A site built from exposed backbone, acidic side chains and only small nonpolar patches poses a chemical problem: a binder must replace the water around the polar groups while finding enough hydrophobic surface to bury. The target here, a phosphoesterase, presented such a site across a helix and its neighbouring strands and loops.

Target sequence: MLIGVVSDTHGFYDPRVPPLLDGVEHILHAGDIGTGGIIEQLSETAPVTAVRGNNDREGPESLYPEVETIQLGGCRIYLTHIVKVPKEGDTAGLSPYLEAGADVVVYGHSHTAFHEDRGPLKFFNPGAAGKRRFKLVPSIGLLDVGEAGVEGRILVL

Starting design, a 64-residue minibinder: QRYGNYPEEDIEVIVKRLMARYPGYKDAQIFVELYDILRRAGVRLTNRERRDLYQLVKEIIAAQ

The two are predicted to dock like this:
């Protein structure tokens, strides 16, 4: 099952995004959505699950939950905006995600793409899909999920 | 249920040994150590099997 992952749009819907999401069956938005109908526009491609970010304080975007868990393709996804990824060997730091039954933790906020394993969990940040800011290159993610596991990819815009 | 070549009674033995080796570890920490042992032994688990295994670890610990 192919899933699109977008974060930190900050009210900008980059026209390069929809073609890169061709064939996804679901879209995750990891927060800092911003105004301007971002979720509605993404929904033209596939169903969207979203969380609010630290900048989604007022208006319709503030009504999204801070944390969402969703099961897609035999994979349980823990979606939230801000995550401090536990260092390798930090077994205690994995506990909240394991208690939620997560297989993958999807987040945003840092505007920095990241995908690494920690024990049985994968942590995945698609980077920021908003307007280019200084030296940060915009990106989105793809997750290929199944019973056997999760494969992540970062797509530079 | 089996996890690769490990029936549940073998899992219970490993969990009890991990509990003795790591006094004060919580359920999730014991599970991560068990997962690492199985992975190094070449066991591949589905997402469902990983979640079922974690529940089994919690049950074994609670029974002590």
């Amino acid at each position: 099952m192919l899933i699109g992952v977008v974060s930190d749009t900050h009210g900008f819907y980059d026209p390069r995004v929809p073609p890169l999401l061709d064939g996804v069956e679901h879209i995750l938005h990891a927060g800092d959505i911003g105004t301007g109908g971002i979720i509605e526009q993404l929904s033209e491609t596939a169903p969207v699950t979203a969380v609010r970010g630290n900048n989604d304080r007022e208006g319709p975007e503030s009504l999204y939950p801070e944390v969402e868990t969703i099961q897609l393709g035999g994979c349980r996804i823990y979606l939230t905006h801000i995550v401090k990824v536990p260092k390798e060997g930090d077994t205690a730091g994995l506990s909240p995600y394991l208690e939620a039954g997560a297989d993958v933790v999807v987040y945003g906020h840092s505007h920095t793409a990241f995908h690494e394993d920690r024990g049985p969990l994968k942590f995945f940040n698609p980077g920021a899909a908003g307007k280019r800011r200084f030296k940060l290159v915009p990106s989105i993610g793809l997750l290929d999920v199944g019973e056997a596991g999760v494969e992540g990819r970062i797509l530079v815009l | 249920q089996r996890y690769g070549n490990y029936p549940e009674e073998d899992i219970e033995v490993i969990v009890k040994r991990l509990m003795a080796r790591y006094p004060g570890y919580k359920d999730a920490q014991i599970f991560v150590e068990l997962y690492d042992i199985l992975r190094r032994a070449g066991v591949r688990l589905t997402n469902r099997e990983r979640r079922d295994l974690y529940q089994l670890v919690k049950e074994i610990i609670a029974a002590q």

All structures, and the effects of all substitutions, were inferred by computation rather than measured. Initially, the binder's second helix lay against target residues from Thr91 to Leu98 and against the target loop at Gly119 and Pro120. Its third helix reached the target's acidic Glu99 and Asp103 and the backbone around Gly74 and Gly146. Each variant was made from the best design so far and compared with it.

## Variant 1: Q29M and N47E

Binder Gln29, in the second helix, hydrogen-bonded to target Thr91 and touched Ala92. Binder Asn47, in the third, hydrogen-bonded to the target backbone at Gly74, Gly146 and Glu147 and rested against Asp103. Replacing both was predicted to be strongly deleterious, and no reliable binding pose emerged. Methionine lacks glutamine's polar amide, and glutamate may have been repelled by target Asp103, but the two effects could not be separated.

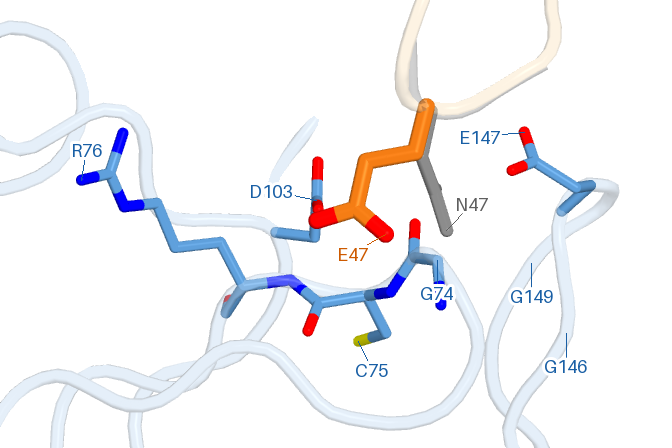
N47E laid onto the earlier design's pose, with the old side chain gray, the new one orange and target residues, including Gly74, Asp103 and Gly146, blue. In every panel, a dashed line is a polar contact in that particular model; the discussion ignores those that don't recur across predictions.

## Variant 2: Y54N

Tyr54, in the binder's third helix, lay against target Leu98 and Glu99 and hydrogen-bonded to the latter. Asparagine was expected to hurt severely, leaving the binder's placement uncertain. The smaller side chain may have given up packing, against the target or within the binder, and it generally suits helices less well.

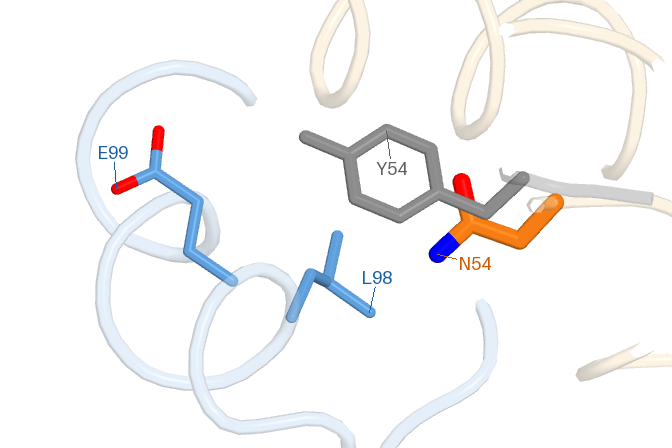
Y54N beside target Leu98 and Glu99.

## Variant 3: N47R and K58R

Arginine replaced both the binder's backbone-bonding Asn47 and its Lys58, which formed a salt bridge from the third helix to target Glu99. The pair was predicted to be deleterious and gave no dependable complex. K58R conserved the charge, making N47R the likelier cause, although this variant did not isolate it.

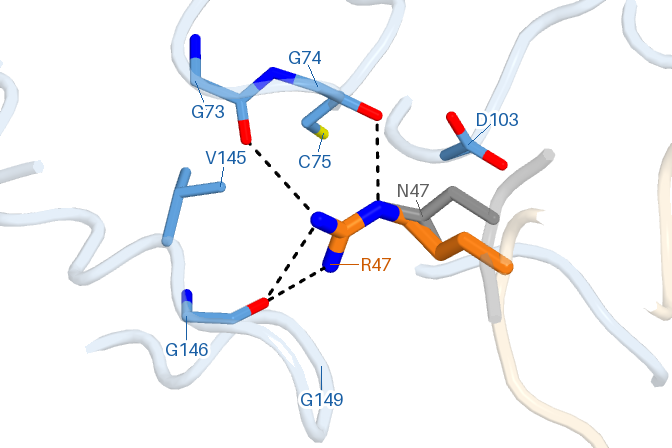
N47R among target residues including Gly74, Asp103 and Gly146.

## Variant 4: A28T

Ala28, in the binder's second helix, rested on target Ser95. Threonine was expected to help, and A28T was carried forward. The new residue hydrogen-bonded to target Ser95 and extended its packing to Leu98, probably because a hydroxyl and a methyl group suited this half-polar, half-nonpolar spot.

Around target Glu99, binder Lys26 gained a salt bridge and binder Asp27 brought a like charge close. Binder Tyr54 lost its contacts with target Leu98 and Glu99, suggesting that those particular contacts were dispensable.

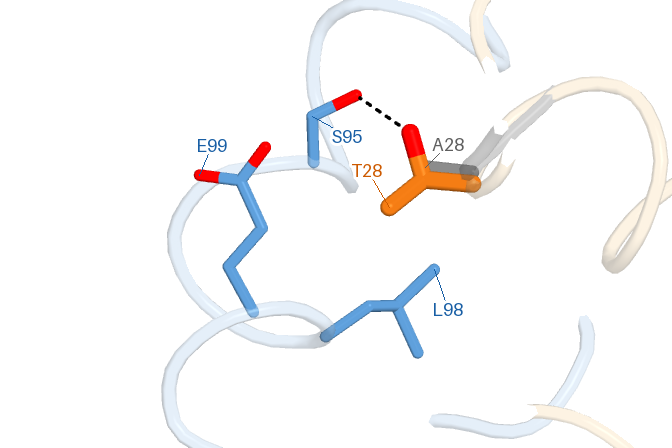
A28T with target Ser95, Leu98 and Glu99.

## Variant 5: Y35W and T46L

Binder Tyr35, in the second helix, covered target Gly119 and Pro120, while binder Thr46, in the loop before the third helix, touched target Glu147 and Ala148. Together the substitutions were predicted to be beneficial, and both joined the best design so far.

Each new residue kept the same partners. Binder Asn47 added a hydrogen bond to the backbone of target Glu147, and binder Arg51 met target Gly101, while binder Phe31 and Val32 lost contact with target Pro120 and Leu94, respectively. The broader ring and the more hydrophobic leucine plausibly buried more surface, but neither could be credited alone.

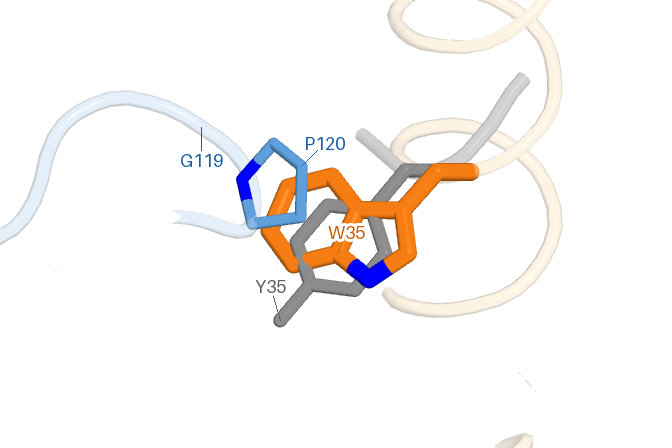
Y35W against target Gly119 and Pro120.

## Variant 6: K26A and F31P

The binder's loop residue Lys26 by now only grazed target Ser95, whereas its Phe31, in the second helix, leaned on target Leu98. This combination was expected to hurt badly, and the binder could not be placed reliably. Proline removes the aromatic ring and a backbone hydrogen-bond donor, so it probably disrupted the helix, though K26A may have contributed.

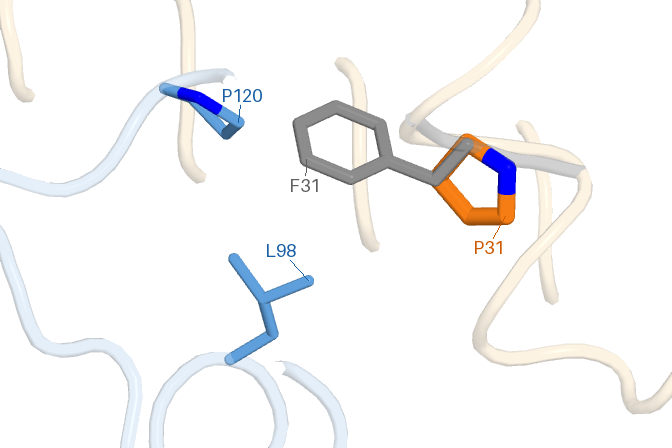
F31P laid onto the earlier design's pose, with target Leu98 and Pro120.

## Variant 7: N47R

Binder Asn47, hydrogen-bonded to the target backbone at Gly74, Gly146 and Glu147, was replaced on its own. Arginine was predicted to be highly deleterious, with no well-defined pose. Although a positive charge might seem suited to nearby target Asp103, the long side chain probably could not reproduce the close fit of a short amide.

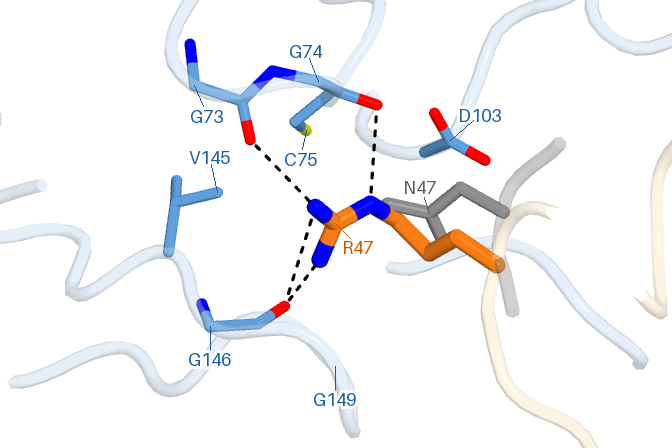
N47R near target Gly74, Cys75, Asp103 and Gly146.

## Variant 8: Y3F

Tyr3, in a loop near the binder's N-terminus, had no persistent contact with the target. Removing its hydroxyl was predicted to be beneficial, and Y3F was retained. Phenylalanine made no lasting contact either, so the interface did not explain the gain; an effect on the binder's own fold was possible.

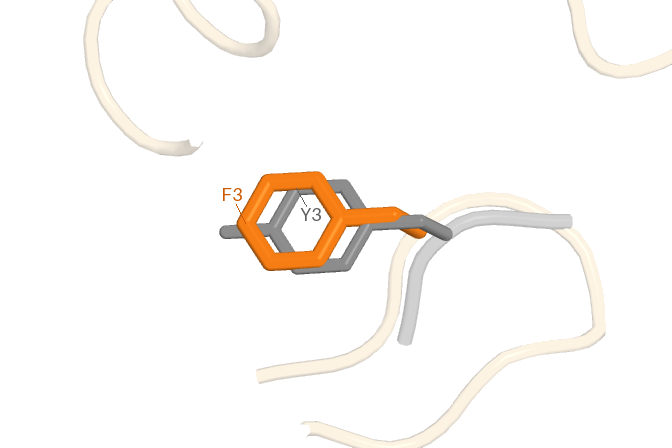
Y3F, with no target residue close enough to be drawn.

## Variant 9: L45I

Leu45, in the loop before the binder's third helix, only brushed target Ala148. Its isomer isoleucine was expected to hurt greatly. The marginal contact remained, but binder Asn47 lost hydrogen bonds to the target backbone at Gly74 and Glu147, along with its packing against Glu147. Branching closer to the main chain may have altered the loop that positioned this asparagine.

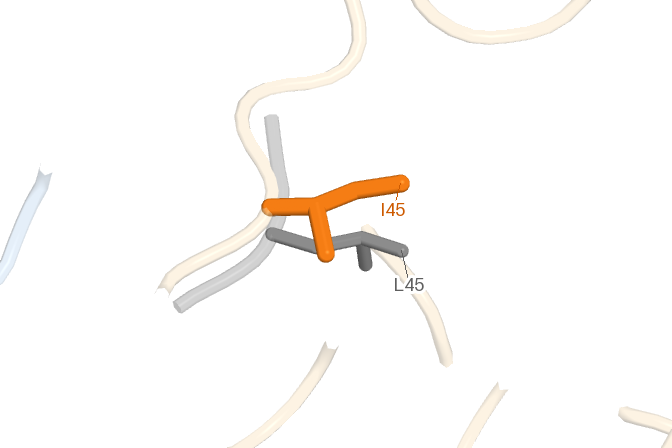
L45I, with no target residue near enough to show.

## Variant 10: L45G

The same binder leucine, at the fringe of target Ala148, was changed to glycine. The predicted effect was strongly deleterious, and no trustworthy pose was found. Removing the side chain probably loosened the loop, consistent with a structural role for leucine's shape.

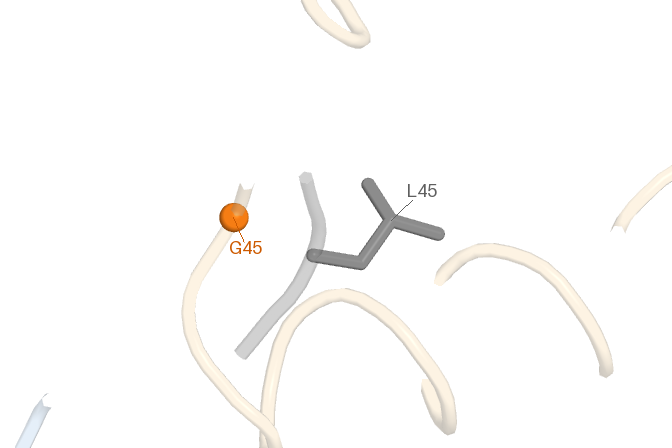
L45G, with no target residue within drawing distance.

## Variant 11: D27N

Asp27, in the binder's second helix, held its negative charge near target Glu99. The uncharged amide was expected to hurt. Asn27 had no stable target contact, while binder Tyr54 regained its hydrogen bond and packing with target Glu99. These seemingly favorable changes did not explain the result. Aspartate often stabilizes the beginning of a helix, which may have mattered more than the repulsion.

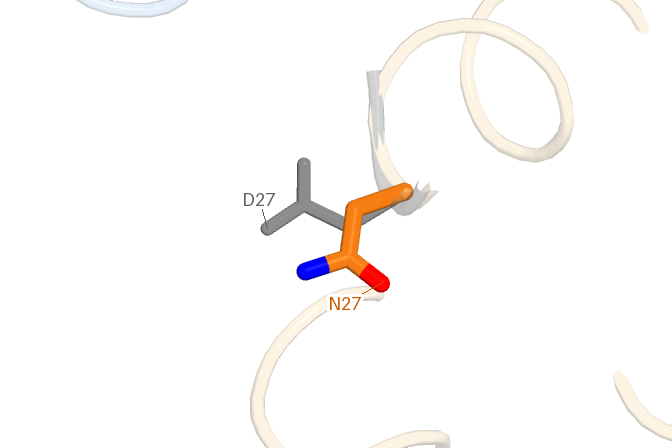
D27N, with no target residue close enough to appear.

## Variant 12: K26G

Binder Lys26, in the loop preceding the second helix, made glancing contact with target Ser95. Glycine there was predicted to be deleterious and had no consistent target partner. Binder Thr28 shifted its packing from target Leu98 and Glu99 to Leu94, binder Asp27 no longer lay near Glu99, and binder Tyr54 returned to Leu98 and Glu99. A more flexible loop may have let the helix settle less favorably.

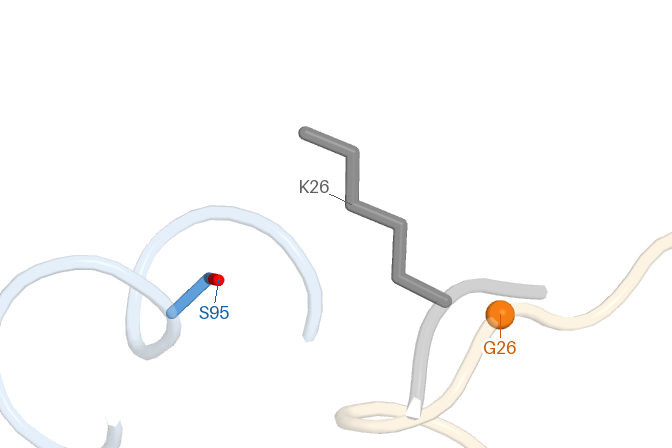
K26G near target Ser95.

## Variant 13: N47K

Lysine took the place of binder Asn47, which bonded to the target backbone at Gly74, Gly146 and Glu147. This substitution was expected to hurt severely. Lys47 touched target Asp103, Glu147 and Gly149 and bonded to Glu147 through its own main chain, but the bonds to Gly74 and Gly146 were gone.

Binder Arg48 and Arg50 gained hydrogen bonds to target Glu147 and Gly101, respectively, while binder Arg51 lost its packing on Gly101. The new contacts apparently could not replace those of the amide.

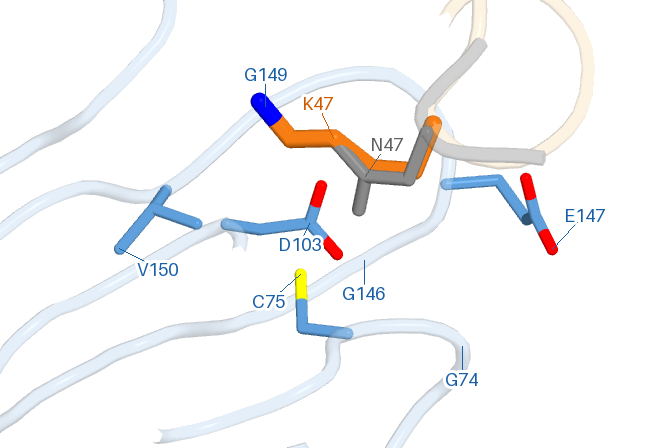
N47K with target Gly74, Asp103, Gly146, Glu147 and Gly149.

## Variant 14: R48M and R50E

In the binder's third helix, Arg48 had no regular target partner. Binder Arg50 formed a salt bridge with target Asp103, hydrogen-bonded to the backbone of Ala102 and touched Pro120. Changing both was predicted to be highly deleterious. Met48 remained unengaged, Glu50 was left facing the like charge of target Asp103, and binder Arg51 lost its contact with target Gly101. Charge reversal was the probable cause, though it was not tested alone.

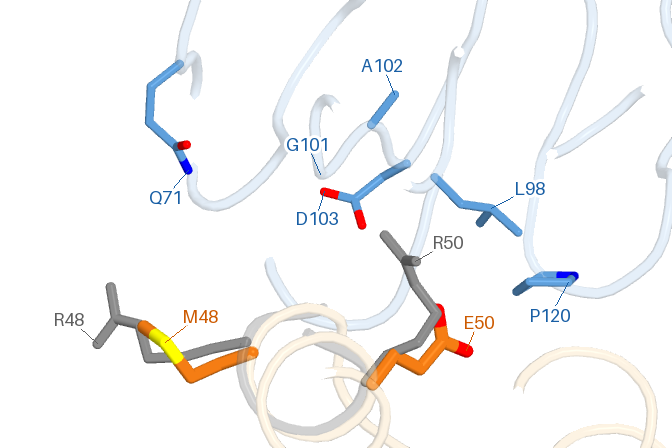
R50E and R48M with target residues including Ala102, Asp103 and Pro120.

## Variant 15: W35Y and L46T

Binder Trp35, on target Gly119 and Pro120, and binder Leu46, on target Glu147 and Ala148, were returned to their starting identities. The reversal was expected to hurt greatly. Tyr35 kept the same partners and binder Phe31 regained target Pro120, but Thr46 did not reach target Ala148. Binder Asn47 lost packing and a hydrogen bond at target Glu147, and binder Arg50 lost its bond to target Ala102. One or both larger residues therefore seemed to support the neighbouring polar contacts.

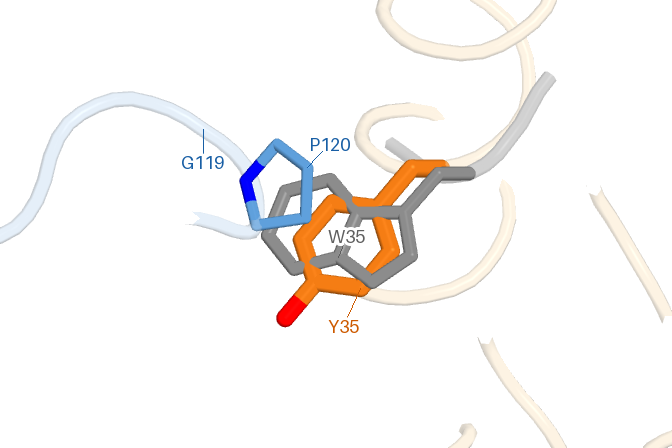
W35Y beside target Gly119 and Pro120.

## Variant 16: L45M and R50E

Binder Leu45 skimmed target Ala148, while binder Arg50 paired with target Asp103 and contacted Ala102 and Pro120. A strongly deleterious effect was predicted for the two substitutions. Met45 kept the faint contact, whereas Glu50 again traded the arginine's interactions for a like charge near target Asp103. The recurrence pointed to R50E, but the sensitivity of position 45 meant that L45M could have shared the blame.

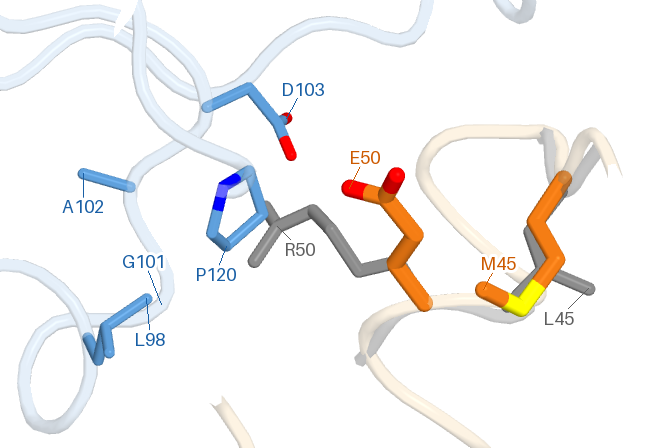
R50E and L45M with target Leu98, Gly101, Ala102, Asp103 and Pro120.

## The best design and what the predictions favored

Variant 8, carrying Y3F, A28T, Y35W and T46L, was the best overall and was predicted to be far better than the starting design, with a confidently modelled interface.

Final sequence: QRFGNYPEEDIEVIVKRLMARYPGYKDTQIFVELWDILRRAGVRLLNRERRDLYQLVKEIIAAQ

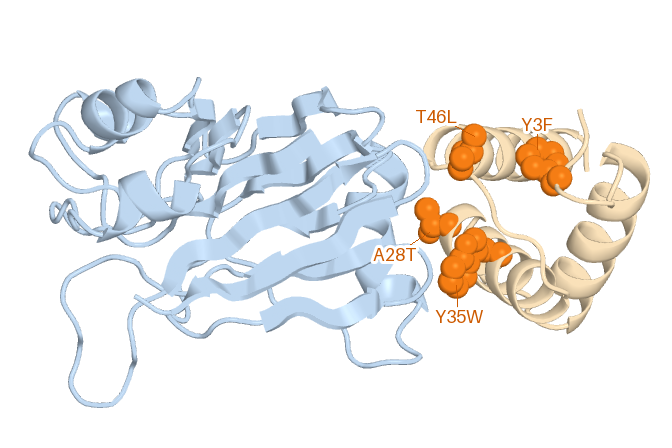
The whole final complex, with the target pale blue, the binder pale orange and the side chains that differ from the start as orange spheres.

Against the target's exposed backbone, the predictions favored a short, neutral amide at binder position 47. Beside it, they favored positive charge facing target Asp103, supplied by binder Arg50 and Arg51, although the latter was never varied. Large hydrophobic residues were preferred as a pair, with binder Trp35 over target Gly119 and Pro120 and binder Leu46 against target Glu147 and Ala148. Along the target helix, the small hydroxyl-bearing binder Thr28 suited Ser95 and Leu98, and binder Gln29, Phe31 and Val32 completed that face.

Binder residues with little or no final contact also mattered: the predictions preferred Phe3 and the retention of Lys26, Leu45 and Tyr54, as well as Asp27 despite its nearness to target Glu99. They argued against long, positively charged side chains at binder position 47, glycine at 26 or 45, and isoleucine at 45. On the evidence of paired substitutions only, they also disfavored glutamate at 47 or 50 and proline within the second helix.